# Tuning a nanobody against LptE, side chain by side chain

The starting design is a nanobody (VHH) modelled against a largely helical face of LptE, a bacterial LPS-assembly lipoprotein.

Target sequence: MWFSKFLSFLSLCCLLTACGFHPLYTPNQCGDISYPIKIATILDRDGQILRNYLVDRLTPEGSPAHPKYTLEINLNDAIRSTGIRRDETTSRMEAILTASLILKDAKTNKVLYTHTVRTVNSYSILNQNYYSDLVAAVYARREAIRLLSDKITLYLTNYIDSHP

Starting nanobody: QVQLVESGGGLVQVGGSLRLSCVVSGSYDGFIYIGWYRQAPGKRREMVADIDIPGDIVYAGSVKGRFTISRDNAKKTSYLQMNNVKPEDTGVYYCRLENFNVYWGQGTQVTVSS

Residues are numbered sequentially along each chain, without an antibody numbering scheme. The nanobody's CDR loops lie across a hydrophobic stretch of LptE running from Tyr130 to Tyr139 and reach its Arg45, Arg141 and Arg142, while the framework brushes target Leu43 and Asp44.

All structures and binding effects here come from computation, with no laboratory measurement behind them. Each variant is compared with the parent sequence, meaning the best design up to that point.

## 1. F100L

Binder Phe100, in CDR3, rests on target Tyr130 and Leu134. True or false: the F100L variant is predicted to outperform the parent sequence?

False, it is predicted to underperform, and its placement on the target is uncertain. Leucine is still hydrophobic, but may lack the broad, flat face this patch needs.

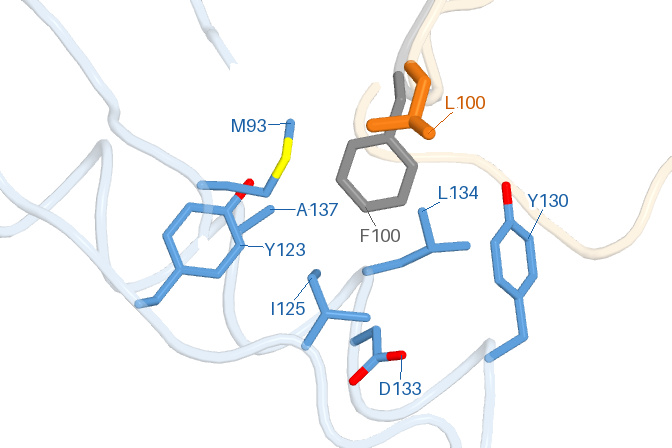
F100L overlaid on the parent's pose near target Tyr130 and Leu134, with the old side chain gray, the new one orange and target residues blue. Here and below, any dashes link polar atoms that lie close in one sampled model; the description keeps to bonds found in a majority of the models.

## 2. D50R

In CDR2, binder Asp50 lies against target Arg45 and forms a salt bridge with it. Does D50R improve complementarity?

No, predicted binding worsens sharply, and no reliable pose emerges. Reversing the charge probably turns an attraction to Arg45 into repulsion.

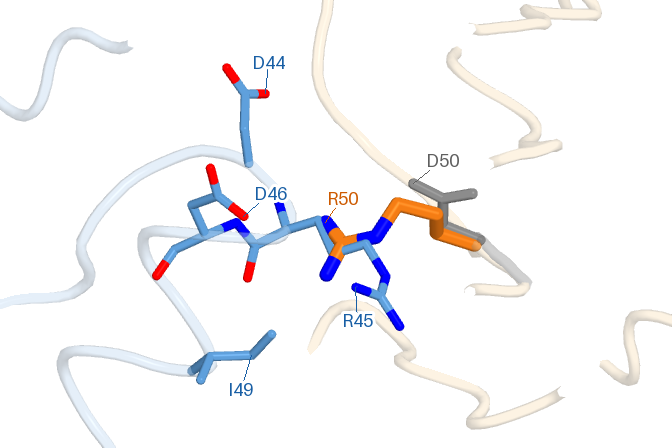
D50R overlaid on the parent's pose beside target Asp44, Arg45, Asp46 and Ile49.

## 3. I53Y/Y59T

Binder Ile53 nestles among target Tyr131, Leu134, Val135 and Val138, while binder Tyr59 only grazes target Gln48. Would I53Y/Y59T hurt the nanobody's grip?

No, modelled binding holds about steady. Tyr53 keeps these partners except Val138, Thr59 stays peripheral, and binder Met47 picks up target Arg45. The hydrophobic patch seems to accept a ring, though the two substitutions could offset each other. Neither is kept.

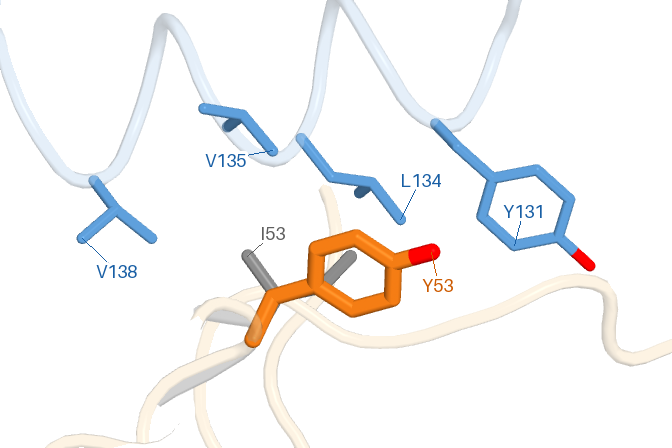
I53Y among target Tyr131, Leu134, Val135 and Val138.

## 4. G30M/D50Y

Binder Gly30, in CDR1, skims target Tyr130 and Leu134, and binder Asp50 pairs with target Arg45. Does G30M/D50Y bring about stronger binding?

No, predicted binding is far weaker, with no dependable pose. Tyrosine cannot form the salt bridge, which makes it a plausible cause, but the added bulk of Met30 may contribute too.

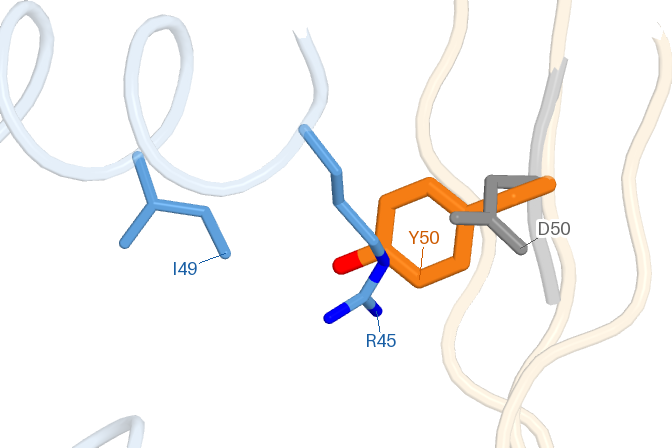
D50Y overlaid on the parent's pose beside target Arg45 and Ile49.

## 5. D52T

Binder Asp52 touches target Val138 and forms salt bridges with both Arg45 and Arg142. Would you expect D52T to destabilise the complex?

Yes, the modelled complex is less stable. Thr52 hardly reaches Val138 or Arg142, and binder Tyr33 and Glu98 both lose target Arg141, although binder Met47 gains Arg45. A neutral hydroxyl is probably a poor substitute for a carboxylate between two arginines.

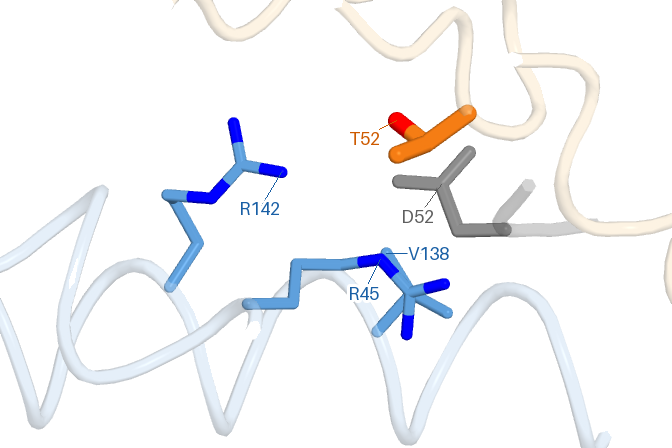
D52T with target Arg45, Val138 and Arg142.

## 6. D29P/Y33R

In CDR1, binder Asp29 leans on target Tyr130, and binder Tyr33 on target Arg45 and Arg141. Is the effect of D29P/Y33R on affinity positive, negative or null?

Negative, by prediction, and the pose is uncertain. Arg33 would bring positive charge close to two target arginines, while proline could constrain the loop. Their effects cannot be separated.

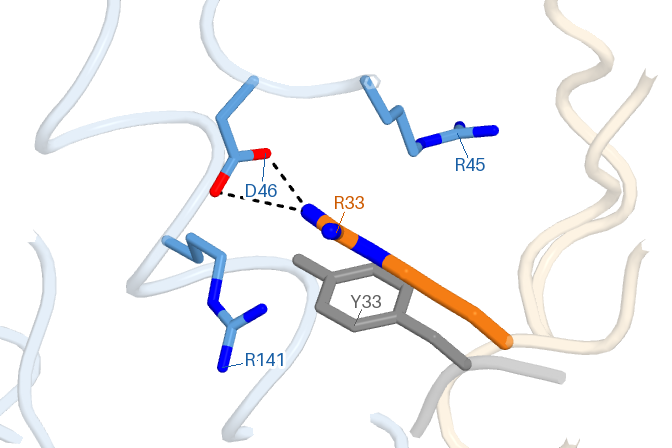
Y33R near target Arg45, Asp46 and Arg141.

## 7. D52Q

Binder Asp52 links target Arg45 and Arg142, next to Val138. True or false: the D52Q variant would outperform the parent sequence?

False, it is predicted to do far worse and finds no convincing pose. Like threonine, glutamine gives up the negative charge. Its extra length may also fit poorly, which could explain the larger loss.

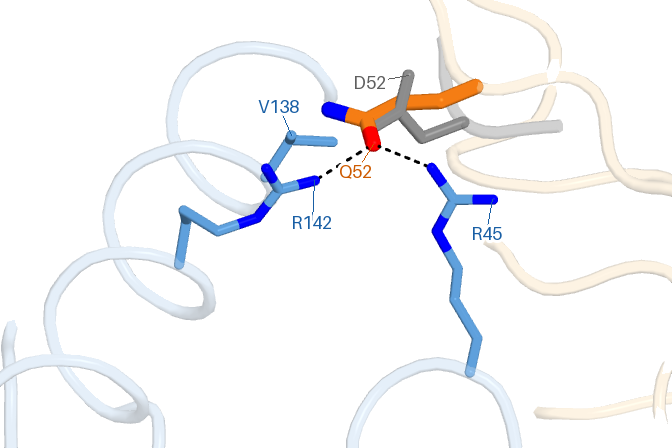
D52Q with target Arg45, Val138 and Arg142.

## 8. D56S/N99P

Binder Asp56 has a salt bridge to target Arg142 and a backbone hydrogen bond with Arg45. Binder Asp56's fellow site here, Asn99 in CDR3, lightly brushes target Tyr130 and Leu134. Does D56S/N99P improve complementarity?

No, computed binding worsens, and the placement is unreliable. Serine removes a partner charge for Arg142, and proline may distort CDR3 just before Phe100. Either could be responsible.

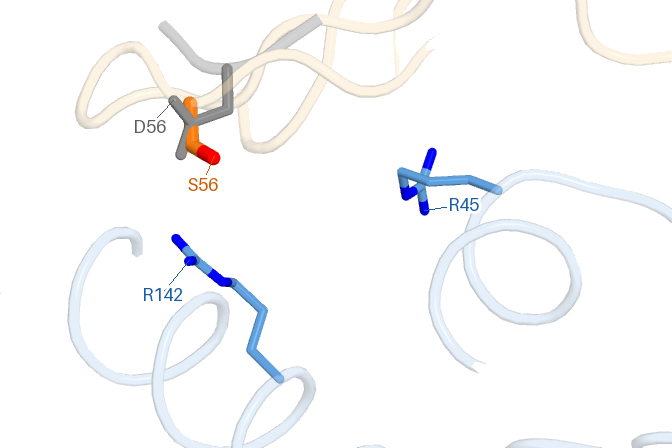
D56S beside target Arg45 and Arg142.

## 9. P54L/D56E

Binder Pro54 sits on target Val138 and Tyr139, while binder Asp56 engages target Arg45 and Arg142. Would P54L/D56E hurt the nanobody's grip?

No, it is predicted to improve it, and this variant becomes the parent sequence. Leu54 adds target Val135 to proline's contacts. Glu56 loses the hydrogen bond with Arg45 but keeps the Arg142 salt bridge and now lies against that residue. Binder Met47 also gains target Arg45, and binder Phe100 gains target Ile125. Wider hydrophobic coverage and a longer acidic arm could both help, but neither is tested alone.

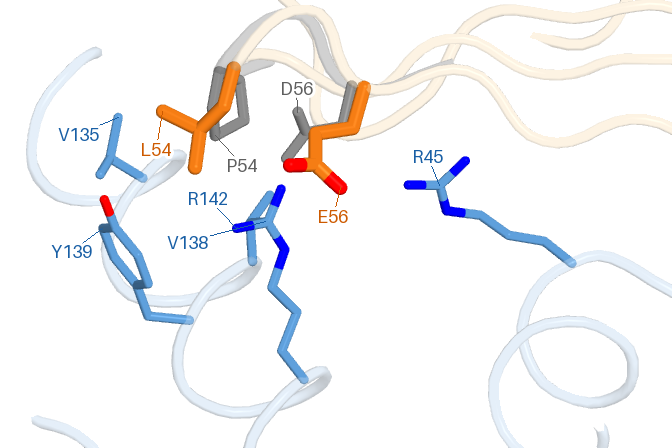
P54L/D56E with target Arg45, Val135, Val138, Tyr139 and Arg142.

## 10. D29L/F100I

Binder Asp29 touches target Tyr130, and binder Phe100 now covers target Ile125, Tyr130, Asp133 and Leu134. Does D29L/F100I bring about stronger binding?

No, modelled binding weakens. Leu29 finds no lasting partner, Ile100 retains only Tyr130, and binder Ile32, Ile53 and Val58 also shed contacts. Alongside F100L, this suggests that a smaller aliphatic side chain cannot replace the ring, though Leu29 may share the blame.

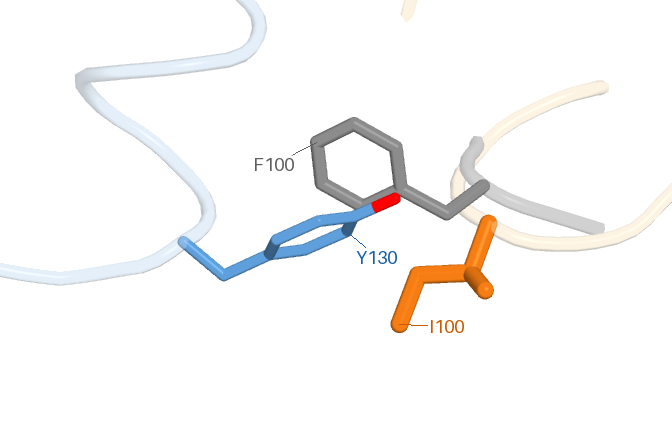
F100I beside target Tyr130, with the parent overlaid on the variant's pose.

## 11. I32M

Binder Ile32, in CDR1, meets target Leu134, Ala137 and Val138. Would you expect I32M to destabilise the complex?

No, the complex is predicted to be more stable, so I32M joins the parent sequence. Met32 keeps Leu134 and Val138 but loses Ala137. Binder Tyr33 gains target Val138 and binder Met47 gains Gln48, while binder Leu54 loses Val135 and Val58 loses Arg45. Binder Arg96 also approaches the like-charged target Arg45. These mixed changes do not clearly explain the gain; flexible, unbranched methionine may simply settle better against the helix.

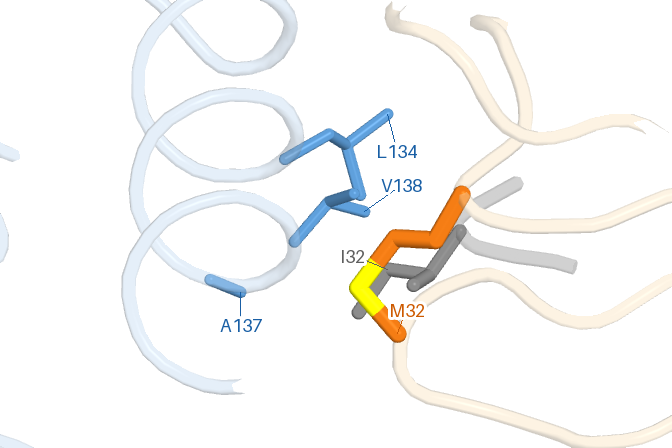
I32M against target Leu134, Ala137 and Val138.

## 12. L54M

Binder Leu54 now rests on target Val138 and Tyr139. Is the effect of L54M on affinity positive, negative or null?

Roughly null, as computed, so leucine stays. Met54 keeps Tyr139 and lets go of Val138, suggesting some latitude in the shape of this hydrophobic side chain.

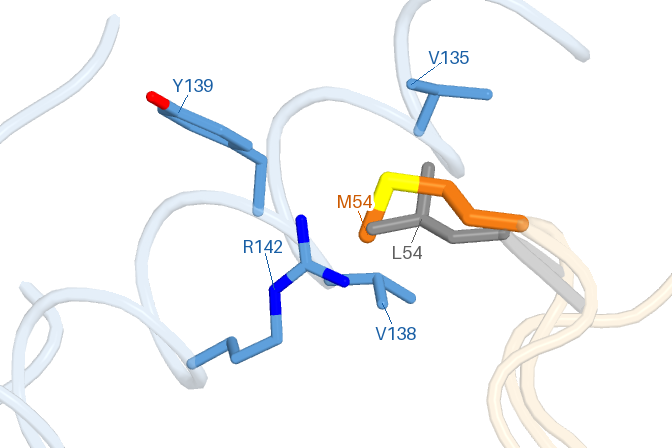
L54M near target Val135, Val138, Tyr139 and Arg142.

## 13. V58A

Binder Val58 lies against target Gln48 and Ile49. True or false: the V58A variant would outperform the parent sequence?

False, it is predicted to underperform. Ala58 only grazes Arg45 and Gln48. Contacts shift elsewhere too: target Arg45 regains a salt bridge with binder Asp52 but loses one with binder Glu98. Alanine is probably too short to cover Ile49.

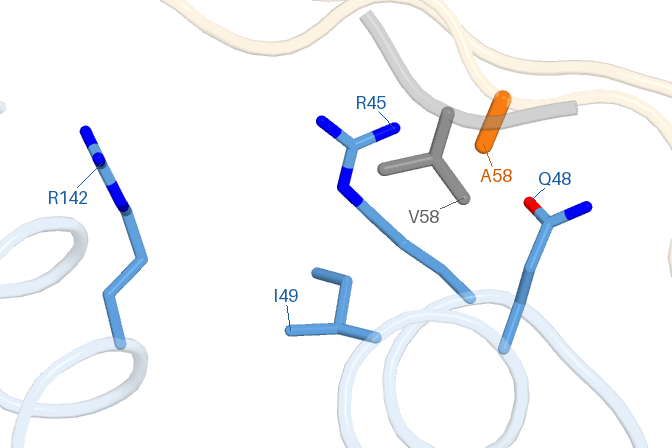
V58A with target Arg45, Gln48, Ile49 and Arg142.

## 14. M32R

Binder Met32 sits on target Leu134 and Val138. Does M32R improve complementarity?

No, predicted binding worsens. Arg32 keeps both contacts and adds Ala137, but binder Glu98 loses its salt bridge to target Arg141. Touching more is not enough: a positive charge probably suits neither this hydrophobic patch nor the arginines nearby.

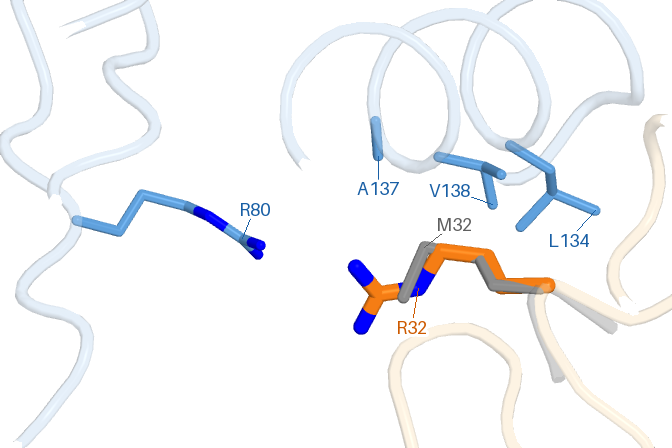
M32R with target Arg80, Leu134, Ala137 and Val138.

## 15. D50Q

Binder Asp50 still holds its salt bridge to target Arg45. Would D50Q hurt the nanobody's grip?

Yes, modelled binding weakens. Gln50 still touches Arg45, but the salt bridge is gone, as is the one from binder Glu98 to Arg45. Binder Arg96 no longer crowds Arg45, which evidently does not compensate. Every replacement tried at position 50 removes the negative charge and appears in a weaker variant, so that charge probably matters.

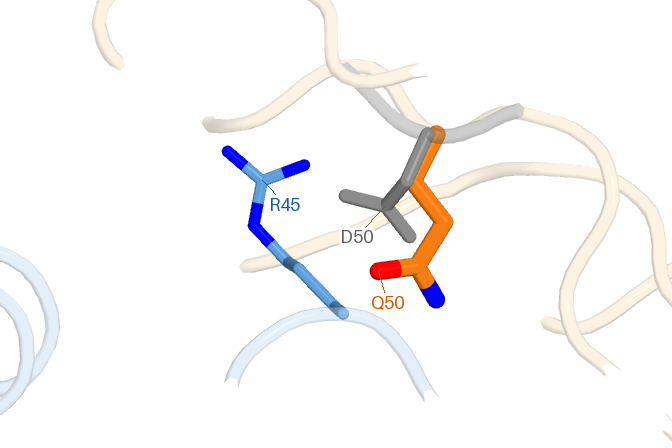
D50Q beside target Arg45.

## 16. G30V

Binder Gly30 now makes only glancing contact with target Leu134. Does G30V bring about stronger binding?

No, predicted binding about matches the parent sequence, and glycine stays. Val30 reaches target Tyr131 and Leu134, but binder Asp29 loses target Tyr130, so the gain and loss may cancel.

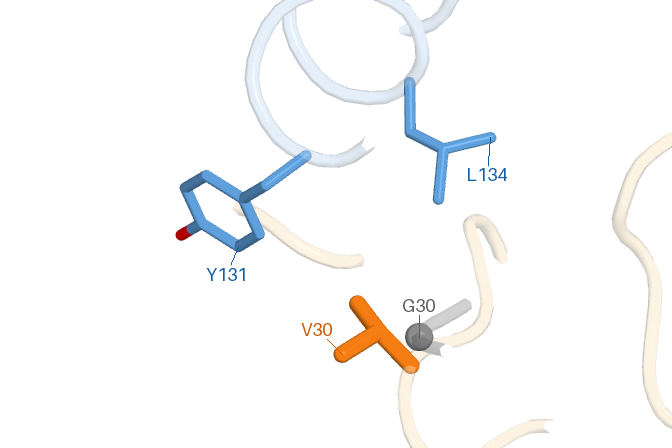
G30V against target Tyr131 and Leu134.

## What LptE wants from a binder

The best design carries I32M/P54L/D56E. It is predicted to bind far better than the starting nanobody, with a confidently modelled interface.

Final nanobody: QVQLVESGGGLVQVGGSLRLSCVVSGSYDGFMYIGWYRQAPGKRREMVADIDILGEIVYAGSVKGRFTISRDNAKKTSYLQMNNVKPEDTGVYYCRLENFNVYWGQGTQVTVSS

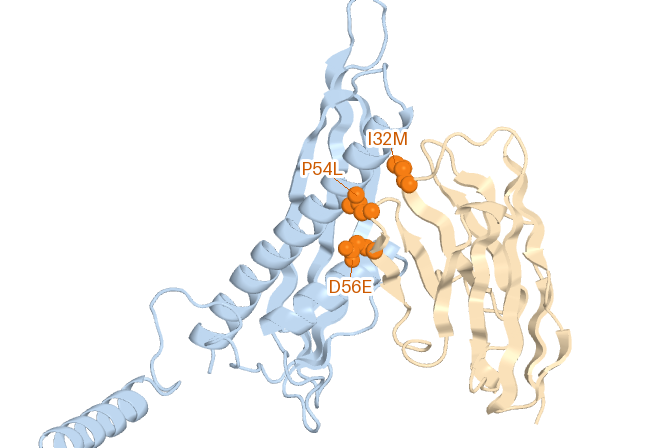
The final complex, with LptE pale blue, the nanobody pale orange and the I32M/P54L/D56E side chains as orange spheres.

The predictions favor acids facing the target's arginines. Binder Asp50 pairs with target Arg45 and binder Asp52 with Arg142, and single substitutions support keeping both. Binder Glu56 lies along Arg142, though its benefit is inseparable from that of Leu54. Binder Glu98 bridges target Arg45 and Arg141 but is never varied.

They also favor hydrophobic cover for the helical face: binder Met32 on target Leu134 and Val138, Phe100's ring on Tyr130 and Leu134, and Val58 on Gln48 and Ile49. Binder Ile53 and Leu54 complete the cover over target Tyr131, Val135 and Tyr139, and appear more tolerant of other shapes.

The changes to avoid, by these predictions, are removing the acid at binder position 50 or 52, placing arginine at 32 or 50 (and possibly 33), and shrinking the side chain at 58 or 100.